The target is the FKBP-type PPIase domain of the peptidyl-prolyl cis-trans isomerase FkpA from Buchnera aphidicola subsp. Schizaphis graminum.

Target sequence: NAEITVHYKGSLINGTEFDSSYKRGKPITLMLKDVILGWQEGLKYIKKGGKIKLIIPPNLGYGSNRINEIPANSILIFDIELLDIKNI

Starting nanobody, numbered sequentially along the chain: DVQLVESGGGLVQAGGSLRVSCAASGRTSSIKAMGWFRQAPGKEREFVAAIIWSSGDTYYADSVKGRFTISRDSAKNTVYLQMNSLKPEDTAVYYCAAAVKLIGFILDRESRYQYWGQGTQVTVSS

Predicted structure:
């Protein structure tokens, strides 16, 4: 299992930003297995220090769940900077 | 699915310390993060602290940094908030919250948590 440390920004297709580690002023560390499927698949293509833009269909994101400012069946756009990755 | 029960609230003098606890039961294996929020009379509920369950990474509101510490005991499915150097403005009902799905990773918003406890009163006398 991998532990990742990232900076990221999440937005909807219409440009509405719903999440940003940059606005909190620090990166987040979490287990890869605990993130949405779109992140798990997408982060296979970058290494420590890399950046990627992921366009995530609903079935790899939050699906039919409406979550505050994120409508059900939303396409998610994440800009992710992988700062560290460790196998645990 | 997940039930949260806070305990440990009470009356404490300014400058003192208090530790509150939140025990989770039910489908606790689904917990991805836990947090503490507080609500003073007449105010909106505000974020206090959060912890990512698997990594132990912690987050704090600016108003409590350096004074409060969130920690967890994974074996007991319990999260703790150690509150030191308490001030009268820390007086509030403290609520425990659990996220079973990480929706983005902003842990300082109520909308990111799916389960909530009933709260425990903390009163700091001057």
């Amino acid at each position: 299992n991998a532990e990742i440390t990232v900076h990221y920004k999440g937005s909807l297709i219409n440009g509405t930003e719903f999440d940003s580690s940059y606005k909190r002023g620090k990166p987040i560390t979490l287990m890869l297995k605990d993130v949405i499927l779109g992140w798990q698949e997408g982060l296979k293509y970058i290494k420590k220090g890399g950046k990627i833009k992921l366009i995530i269909p609903p079935n790899l994101g939050y699906g039919s769940n409406r979550i505050n400012e994120i409508p059900a069946n939303s396409i998610l756009i994440f800009d992710i900077e992988l700062l560290d990755i460790k196998n645990i | 699915d997940v039930q949260l029960v806070e305990s440990g609230g009470g009356l404490v003098q300014a400058g003192g310390s208090l530790r509150v606890s939140c025990a989770a039961s039910g489908r606790t294996s689904s917990i991805k993060a836990m947090g503490w929020f507080r609500q003073a009379p007449g105010k909106e509920r505000e974020f206090v602290a959060a912890i990512i369950w698997s990594s132990g990474d912690t987050y704090y509101a600016d108003s409590v940094k350096g004074r409060f510490t969130i920690s967890r005991d994974s074996a007991k499915n319990t999260v703790y908030l150690q509150m030191n150097s308490l001030k009268p403005e820390d007086t509030a009902v403290y609520y425990c919250a659990a996220a079973v799905k990480l929706i983005g990773f902003i842990l300082d918003r109520e909308s990111r948590y799916q389960y909530w406890g009933q709260g425990t009163q903390v009163t700091v006398s001057s």

Every structure and binding outcome here is a computed prediction, and nothing has been measured.

## Candidate 1: F105S

The binder's F105, in CDR3, lies against target Y8, I28, L30, V35 and W39, and its backbone hydrogen-bonds to target D19. Serine here is predicted to weaken binding, and the starting design remains the current lead. The complex cannot be placed reliably, probably because a small polar side chain leaves this hydrophobic patch unfilled.

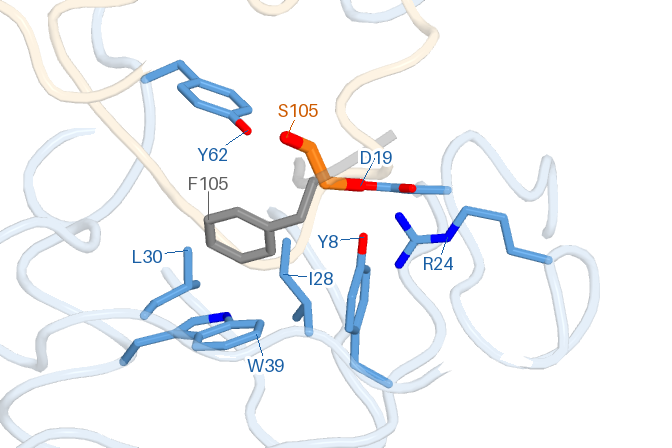
F105S near target Y8, I28, L30 and W39, with the old side chain gray, the new one orange and target residues blue. Only one of the repeated predictions is pictured each time, with dashes for its possible hydrogen bonds; the discussion ignores those that don't recur across predictions.

## Candidate 2: D57N and F105N

The binder's D57, in CDR2, hydrogen-bonds to the backbone of target T29, while F105 covers the hydrophobic patch. The pair is predicted to be damaging and is dropped. No dependable binding mode emerges. Asparagine is likely another poor substitute for the ring, though D57N may contribute.

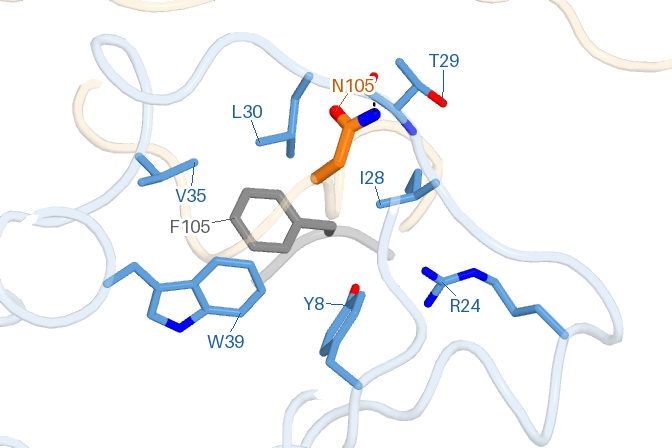
F105N with target Y8, I28, L30, V35 and W39.

## Candidate 3: K32N and I103M

In CDR1, K32 forms a salt bridge with target D34, and in CDR3, I103 rests against target Y62 and I67. This candidate is inferior by the score, so the lead stands. Its placement is uncertain. Asparagine cannot keep the charge pair, but that cost cannot be separated from the effect of methionine.

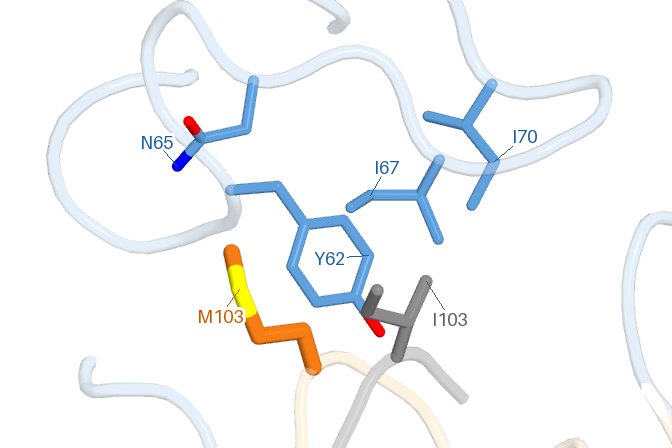
I103M with target Y62, N65, I67 and I70.

## Candidate 4: I52M and L102M

I52 in CDR2 contacts target L30, and L102 in CDR3 only grazes target D34, I36 and Y62. The double methionine variant is predicted to bind more weakly and is set aside. With no reliable model of the complex, the contacts cannot say why.

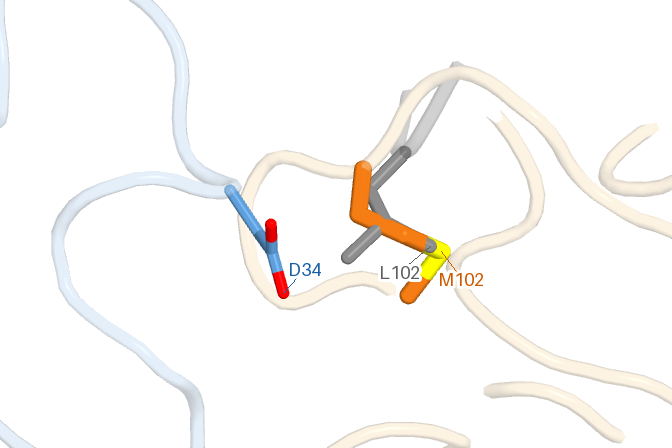
L102M beside target D34.

## Candidate 5: S54N and G104P

S54 in CDR2 touches target M31 and hydrogen-bonds to target D34. G104 in CDR3 makes a backbone hydrogen bond to target Y62. Together the mutations are predicted to strengthen binding, and this becomes the current lead.

N54 keeps the serine's contacts, while P104 trades the hydrogen bond for contact with target F18, D19, I67 and I70. The binder's I103 shifts from target I67 to I36, and F105 leaves target V35. Proline may add nonpolar surface and stiffen the loop, although neither mutation is tested alone.

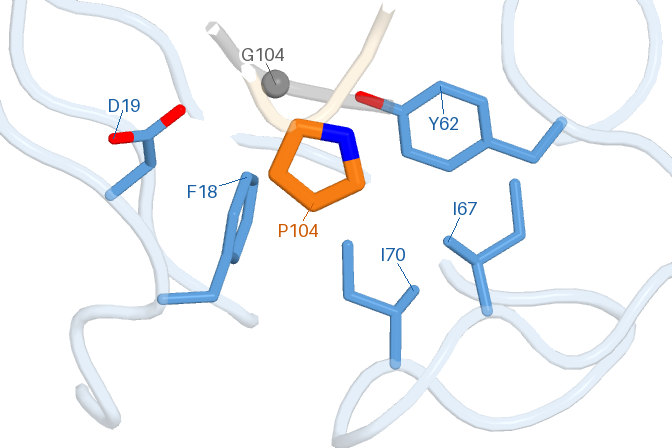
G104P with target F18, D19, Y62, I67 and I70.

## Candidate 6: S55L and T58L

Both positions are in CDR2. S55 hydrogen-bonds to the backbone of target T29 and sits against T29 and L30, while the backbone of T58 bonds to target K26. The leucines are predicted to be severely damaging and are not kept. The binder has no well-defined position, possibly in part because leucine lacks the hydroxyl of S55.

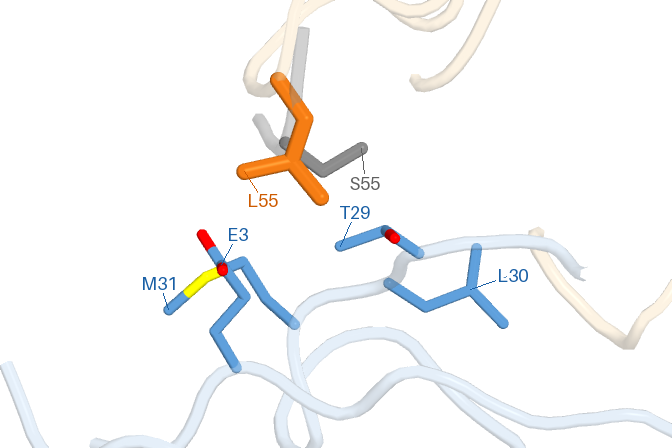
S55L with target E3, T29, L30 and M31.

## Candidate 7: D57S

In the current lead, D57 forms a salt bridge with target K26, besides touching target T29 and bonding to its backbone. Serine is predicted to weaken binding greatly, leaving the lead unchanged. The docking becomes unreliable, which suggests that the carboxylate anchors CDR2.

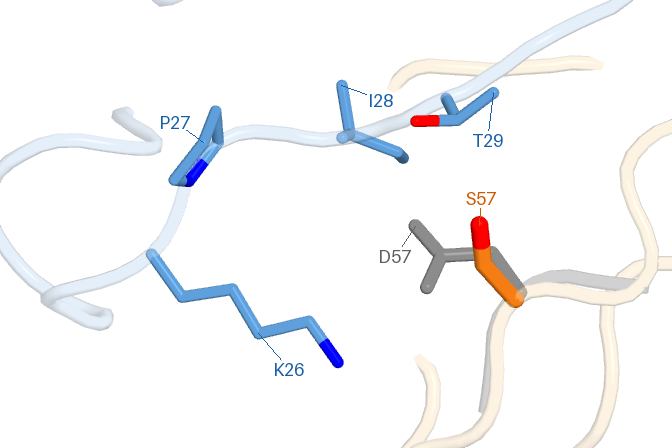
D57S laid onto the earlier design's pose, with target K26, P27, I28 and T29.

## Candidate 8: S55R and R112H

S55 holds the backbone of target T29, and R112 in CDR3 just brushes target N68. The result is inferior by the score and is discarded. The binder docks differently, with R55 against target N68 and the like-charged R66, and H112 making no consistent contact. Arginine may fit poorly in the serine's original site.

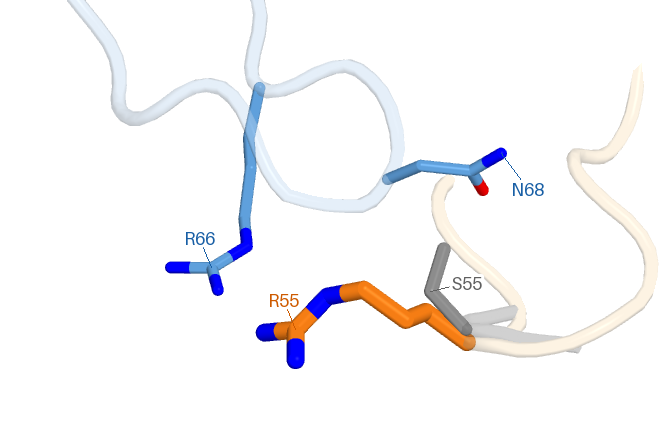
S55R beside target R66 and N68, with the old binder laid onto the new pose.

## Candidate 9: D57Y and P104D

D57 pairs with target K26 and bonds to T29, while P104 meets target F18, D19, I67 and I70. This variant is predicted to bind far more weakly, and the lead holds. No trustworthy arrangement is found. Tyrosine removes the charge pair, and aspartate would bring a charge to a largely nonpolar site near target D19, so either could be responsible.

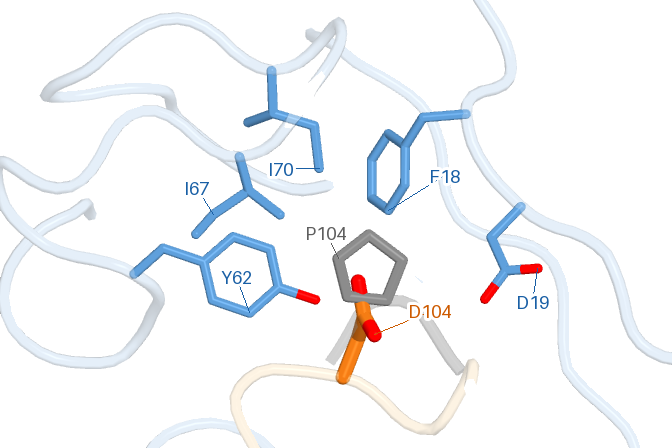
P104D with target F18, D19, Y62, I67 and I70.

## Candidate 10: N54S and P104A

N54 contacts target M31 and D34, and P104 lies against target F18, D19, I67 and I70. The combination is predicted to weaken binding, so N54 and P104 stay.

S54 makes the same contacts as asparagine. A104 keeps only target F18 and regains the backbone bond to Y62. The binder's I103 and F105 return to target I67 and V35, and its K32 comes close to the like-charged target K33. Reduced packing at 104 is a plausible cause, but the serine is not ruled out.

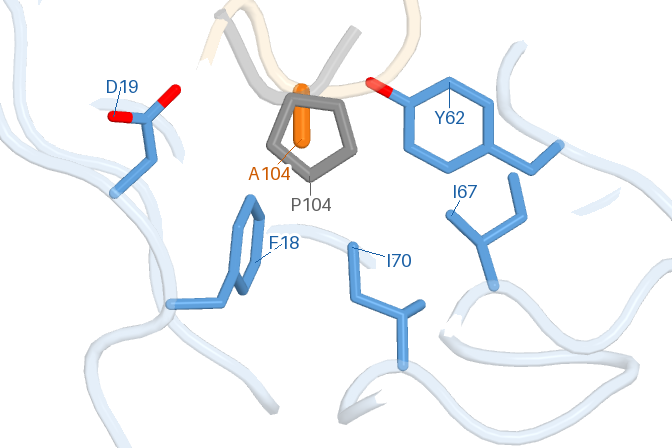
P104A with target F18, D19, Y62, I67 and I70.

## Candidate 11: L102R

L102 in CDR3 now rests against target L30. Arginine is predicted to be advantageous, and this candidate takes over as the current lead.

R102 hydrogen-bonds to the backbone of target K33 and V35 and lies along D34, V35 and I36. Its long side chain likely reaches backbone carbonyls that leucine cannot bond to. The loop also adjusts: I103 gains contact with target L30 and a main-chain bond to D34, while giving up packing with I36 and Y62, and P104 leaves target F18.

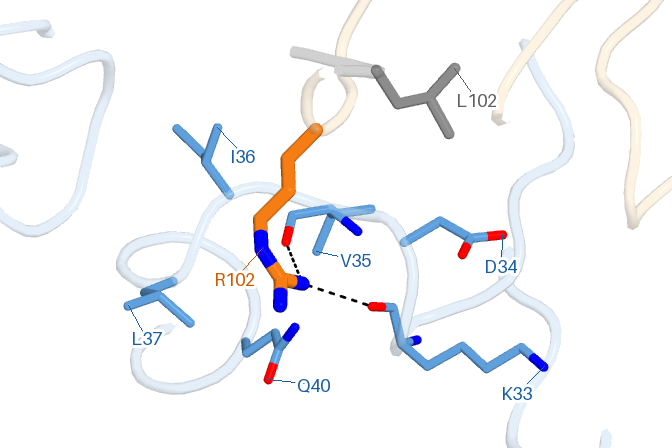
L102R with target K33, D34, V35 and I36, the old binder laid onto the new pose.

## Candidate 12: D57N and S111N

D57 engages target K26 and T29, and S111 in CDR3 makes only glancing contact with target I67 and N68. By the score the pair is far inferior, and it is dropped. N111 hydrogen-bonds to target N68, but N57 merely touches target T29. Losing both the salt bridge and the backbone bond probably outweighs the gain.

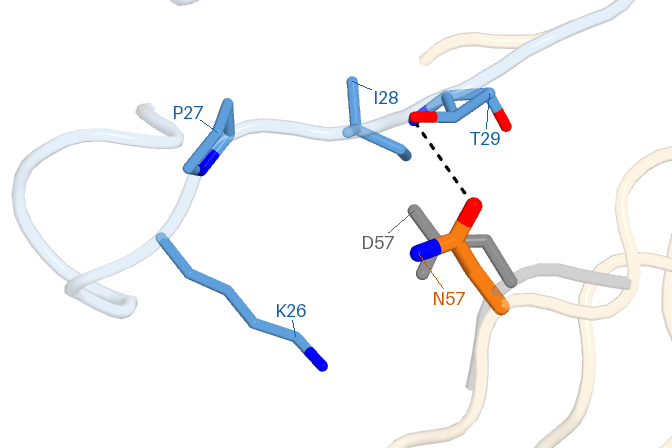
D57N with target K26, P27, I28 and T29.

## Candidate 13: D57N and S111R

The same positions change, D57 beside target K26 and T29, and S111 at the fringe near target I67 and N68. These mutations are predicted to weaken binding sharply, and neither is kept. N57 again loses both polar links. R111 touches target N68 but approaches the positive R66, which may add repulsion.

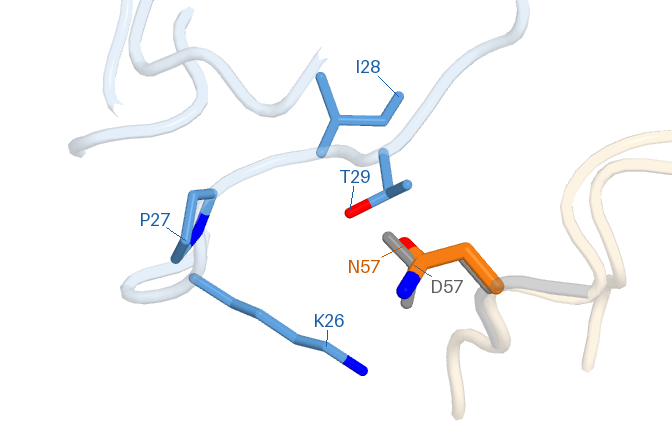
D57N beside target K26, P27, I28 and T29.

## Candidate 14: D57T

Threonine alone replaces D57, the partner of target K26 and T29. The variant is predicted to bind much more weakly, so aspartate stays. T57 preserves the hydrogen bond to the T29 backbone but not the salt bridge, and the binder's S55 loses target L30. A hydrogen bond without the negative charge appears insufficient.

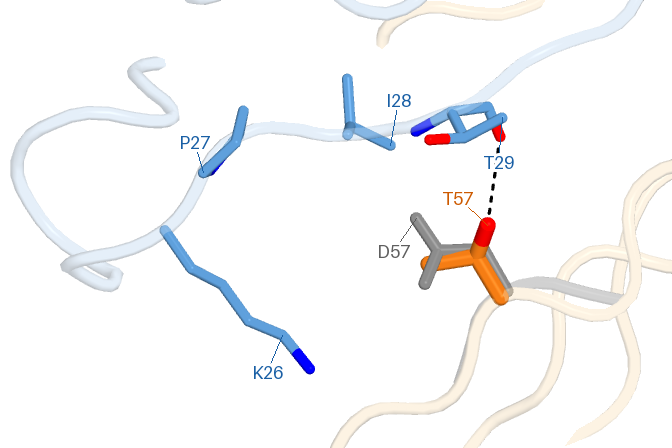
D57T with target K26, P27, I28 and T29.

## Candidate 15: S55L and R109Q

S55 bonds to the backbone of target T29, and R109 in CDR3 forms a salt bridge with target E69. The pair is predicted to be highly damaging, and the lead is unchanged. L55 spreads over target E3, T29, L30 and M31 without the hydrogen bond, while Q109 bonds to target N68 in place of the salt bridge. The new contacts apparently do not repay those losses.

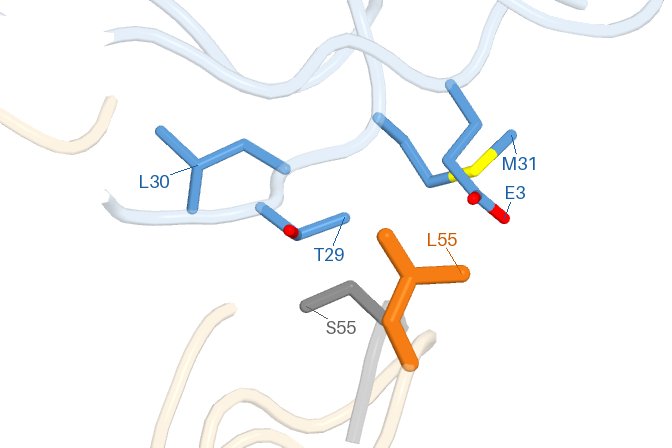
S55L beside target E3, T29, L30 and M31.

## Candidate 16: Y59F and I103P

Y59 in CDR2 touches target I28. I103 contacts target L30 and D34 and makes main-chain hydrogen bonds with D34 and I36. The variant is predicted to bind more tightly and becomes the current lead.

F59 contacts target K26 as well as I28. P103, lacking an amide hydrogen, loses the D34 bond, but keeps the one to I36 and adds contact with target V35. The binder's R102 picks up a bond to the D34 backbone. Consecutive prolines may hold CDR3 in a suitable shape, though F59 could share the credit.

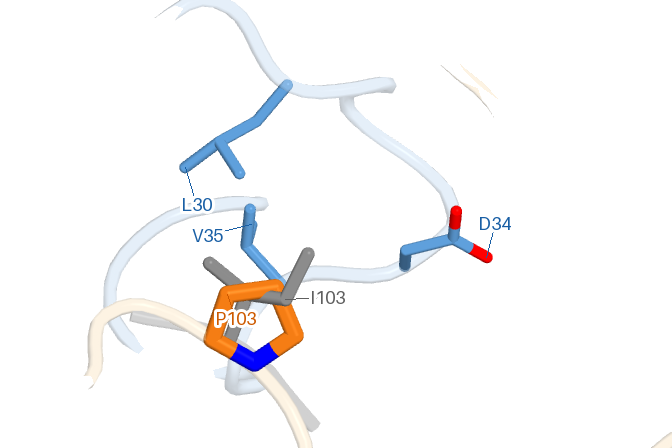
I103P with target L30, D34 and V35.

## Candidate 17: P104Y and F105E

In this lead, P104 nestles among target Y8, I36, W39 and F78, with a backbone bond to Y62. F105 now only skims target Y8, D19 and R24. The candidate is far inferior by the score and is set aside. Its binding mode is unresolved. Tyrosine may be too large for the proline's site, and glutamate could be repelled by target D19.

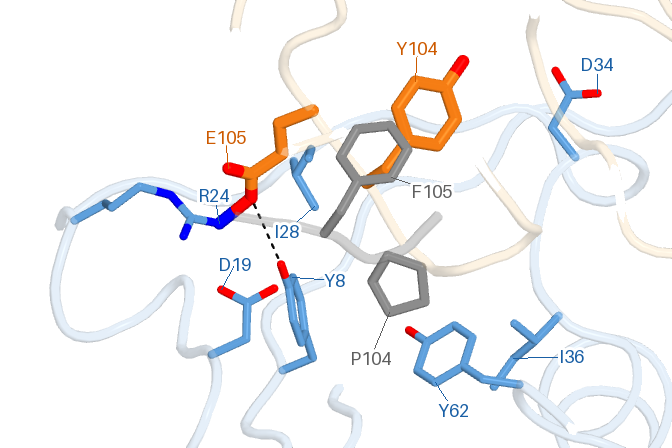
P104Y and F105E with target Y8, D19, R24, I28, I36 and Y62.

## Candidate 18: P104F

This single mutation replaces the proline lodged among target Y8, I36, W39 and F78. It is predicted to weaken binding markedly, so proline is retained. F104 only grazes target I28 and L30. Although F105 gains contact with target Y8, R102 loses its bond to target D34, and P103 loses its links to target V35 and I36. The site seems to need proline's compact shape or backbone constraint, and not just hydrophobicity.

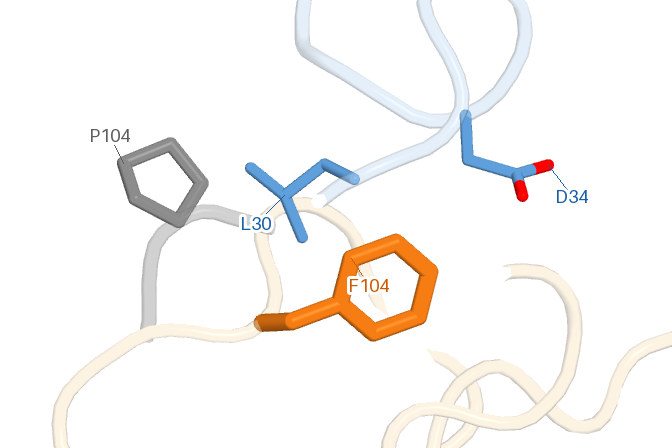
P104F near target L30 and D34, with the old binder laid onto the new pose.

## Candidate 19: S55N

S55 sits against target T29 and L30 and bonds to the T29 backbone. Asparagine is predicted to be very damaging and is not adopted. N55 keeps the hydrogen bond but loses the packing, and the binder's I52 loses target I28. Taken with the leucine and arginine variants, this suggests that the site needs a small polar residue.

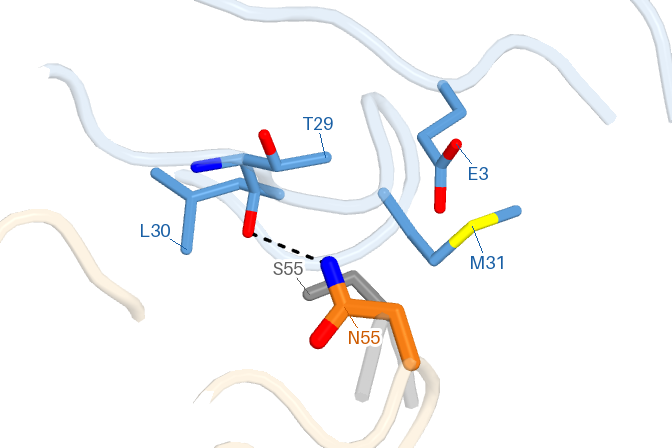
S55N with target E3, T29, L30 and M31.

## The final design

Candidate 16 is the best overall, carrying S54N, Y59F, L102R, I103P and G104P. Its interface is modelled with confidence, and it is far superior to the start by the score.

Final sequence: DVQLVESGGGLVQAGGSLRVSCAASGRTSSIKAMGWFRQAPGKEREFVAAIIWNSGDTFYADSVKGRFTISRDSAKNTVYLQMNSLKPEDTAVYYCAAAVKRPPFILDRESRYQYWGQGTQVTVSS

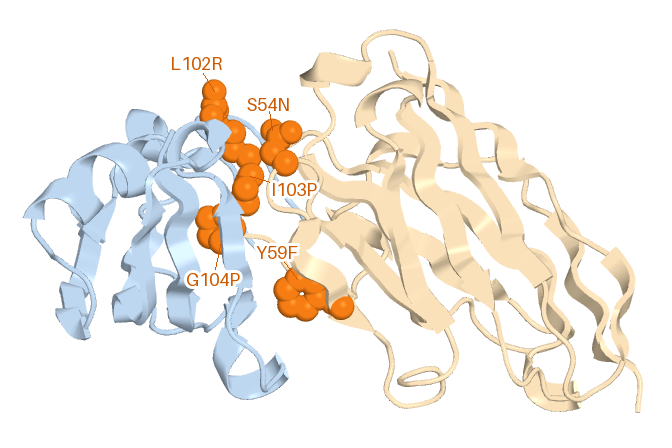
The final complex, with the target pale blue, the binder pale orange and side chains that differ from the start as orange spheres.

## What the target wants

Along target K26 to M31, the predictions favor a close-fitting CDR2. D57 supplies a negative charge for target K26, and the small S55 bonds to the T29 backbone. The binder's I52 and F59 provide nonpolar cover for target I28 and L30, while N54 and K32 engage target D34.

In CDR3, they favor a long hydrogen-bond donor, R102, against the backbone of target K33 to V35. P103 and P104 follow, the latter occupying the hydrophobic site formed by target Y8, I36, W39 and F78. F105 matters in the starting design but is peripheral by the end. The binder's R109 and S111 add polar links to target E69 and N68, though neither is tested alone.

The predictions argue against neutral residues at binder position 57, larger side chains at 55 and aromatic rings at 104. More tentatively, they also disfavor positive charge near target R66.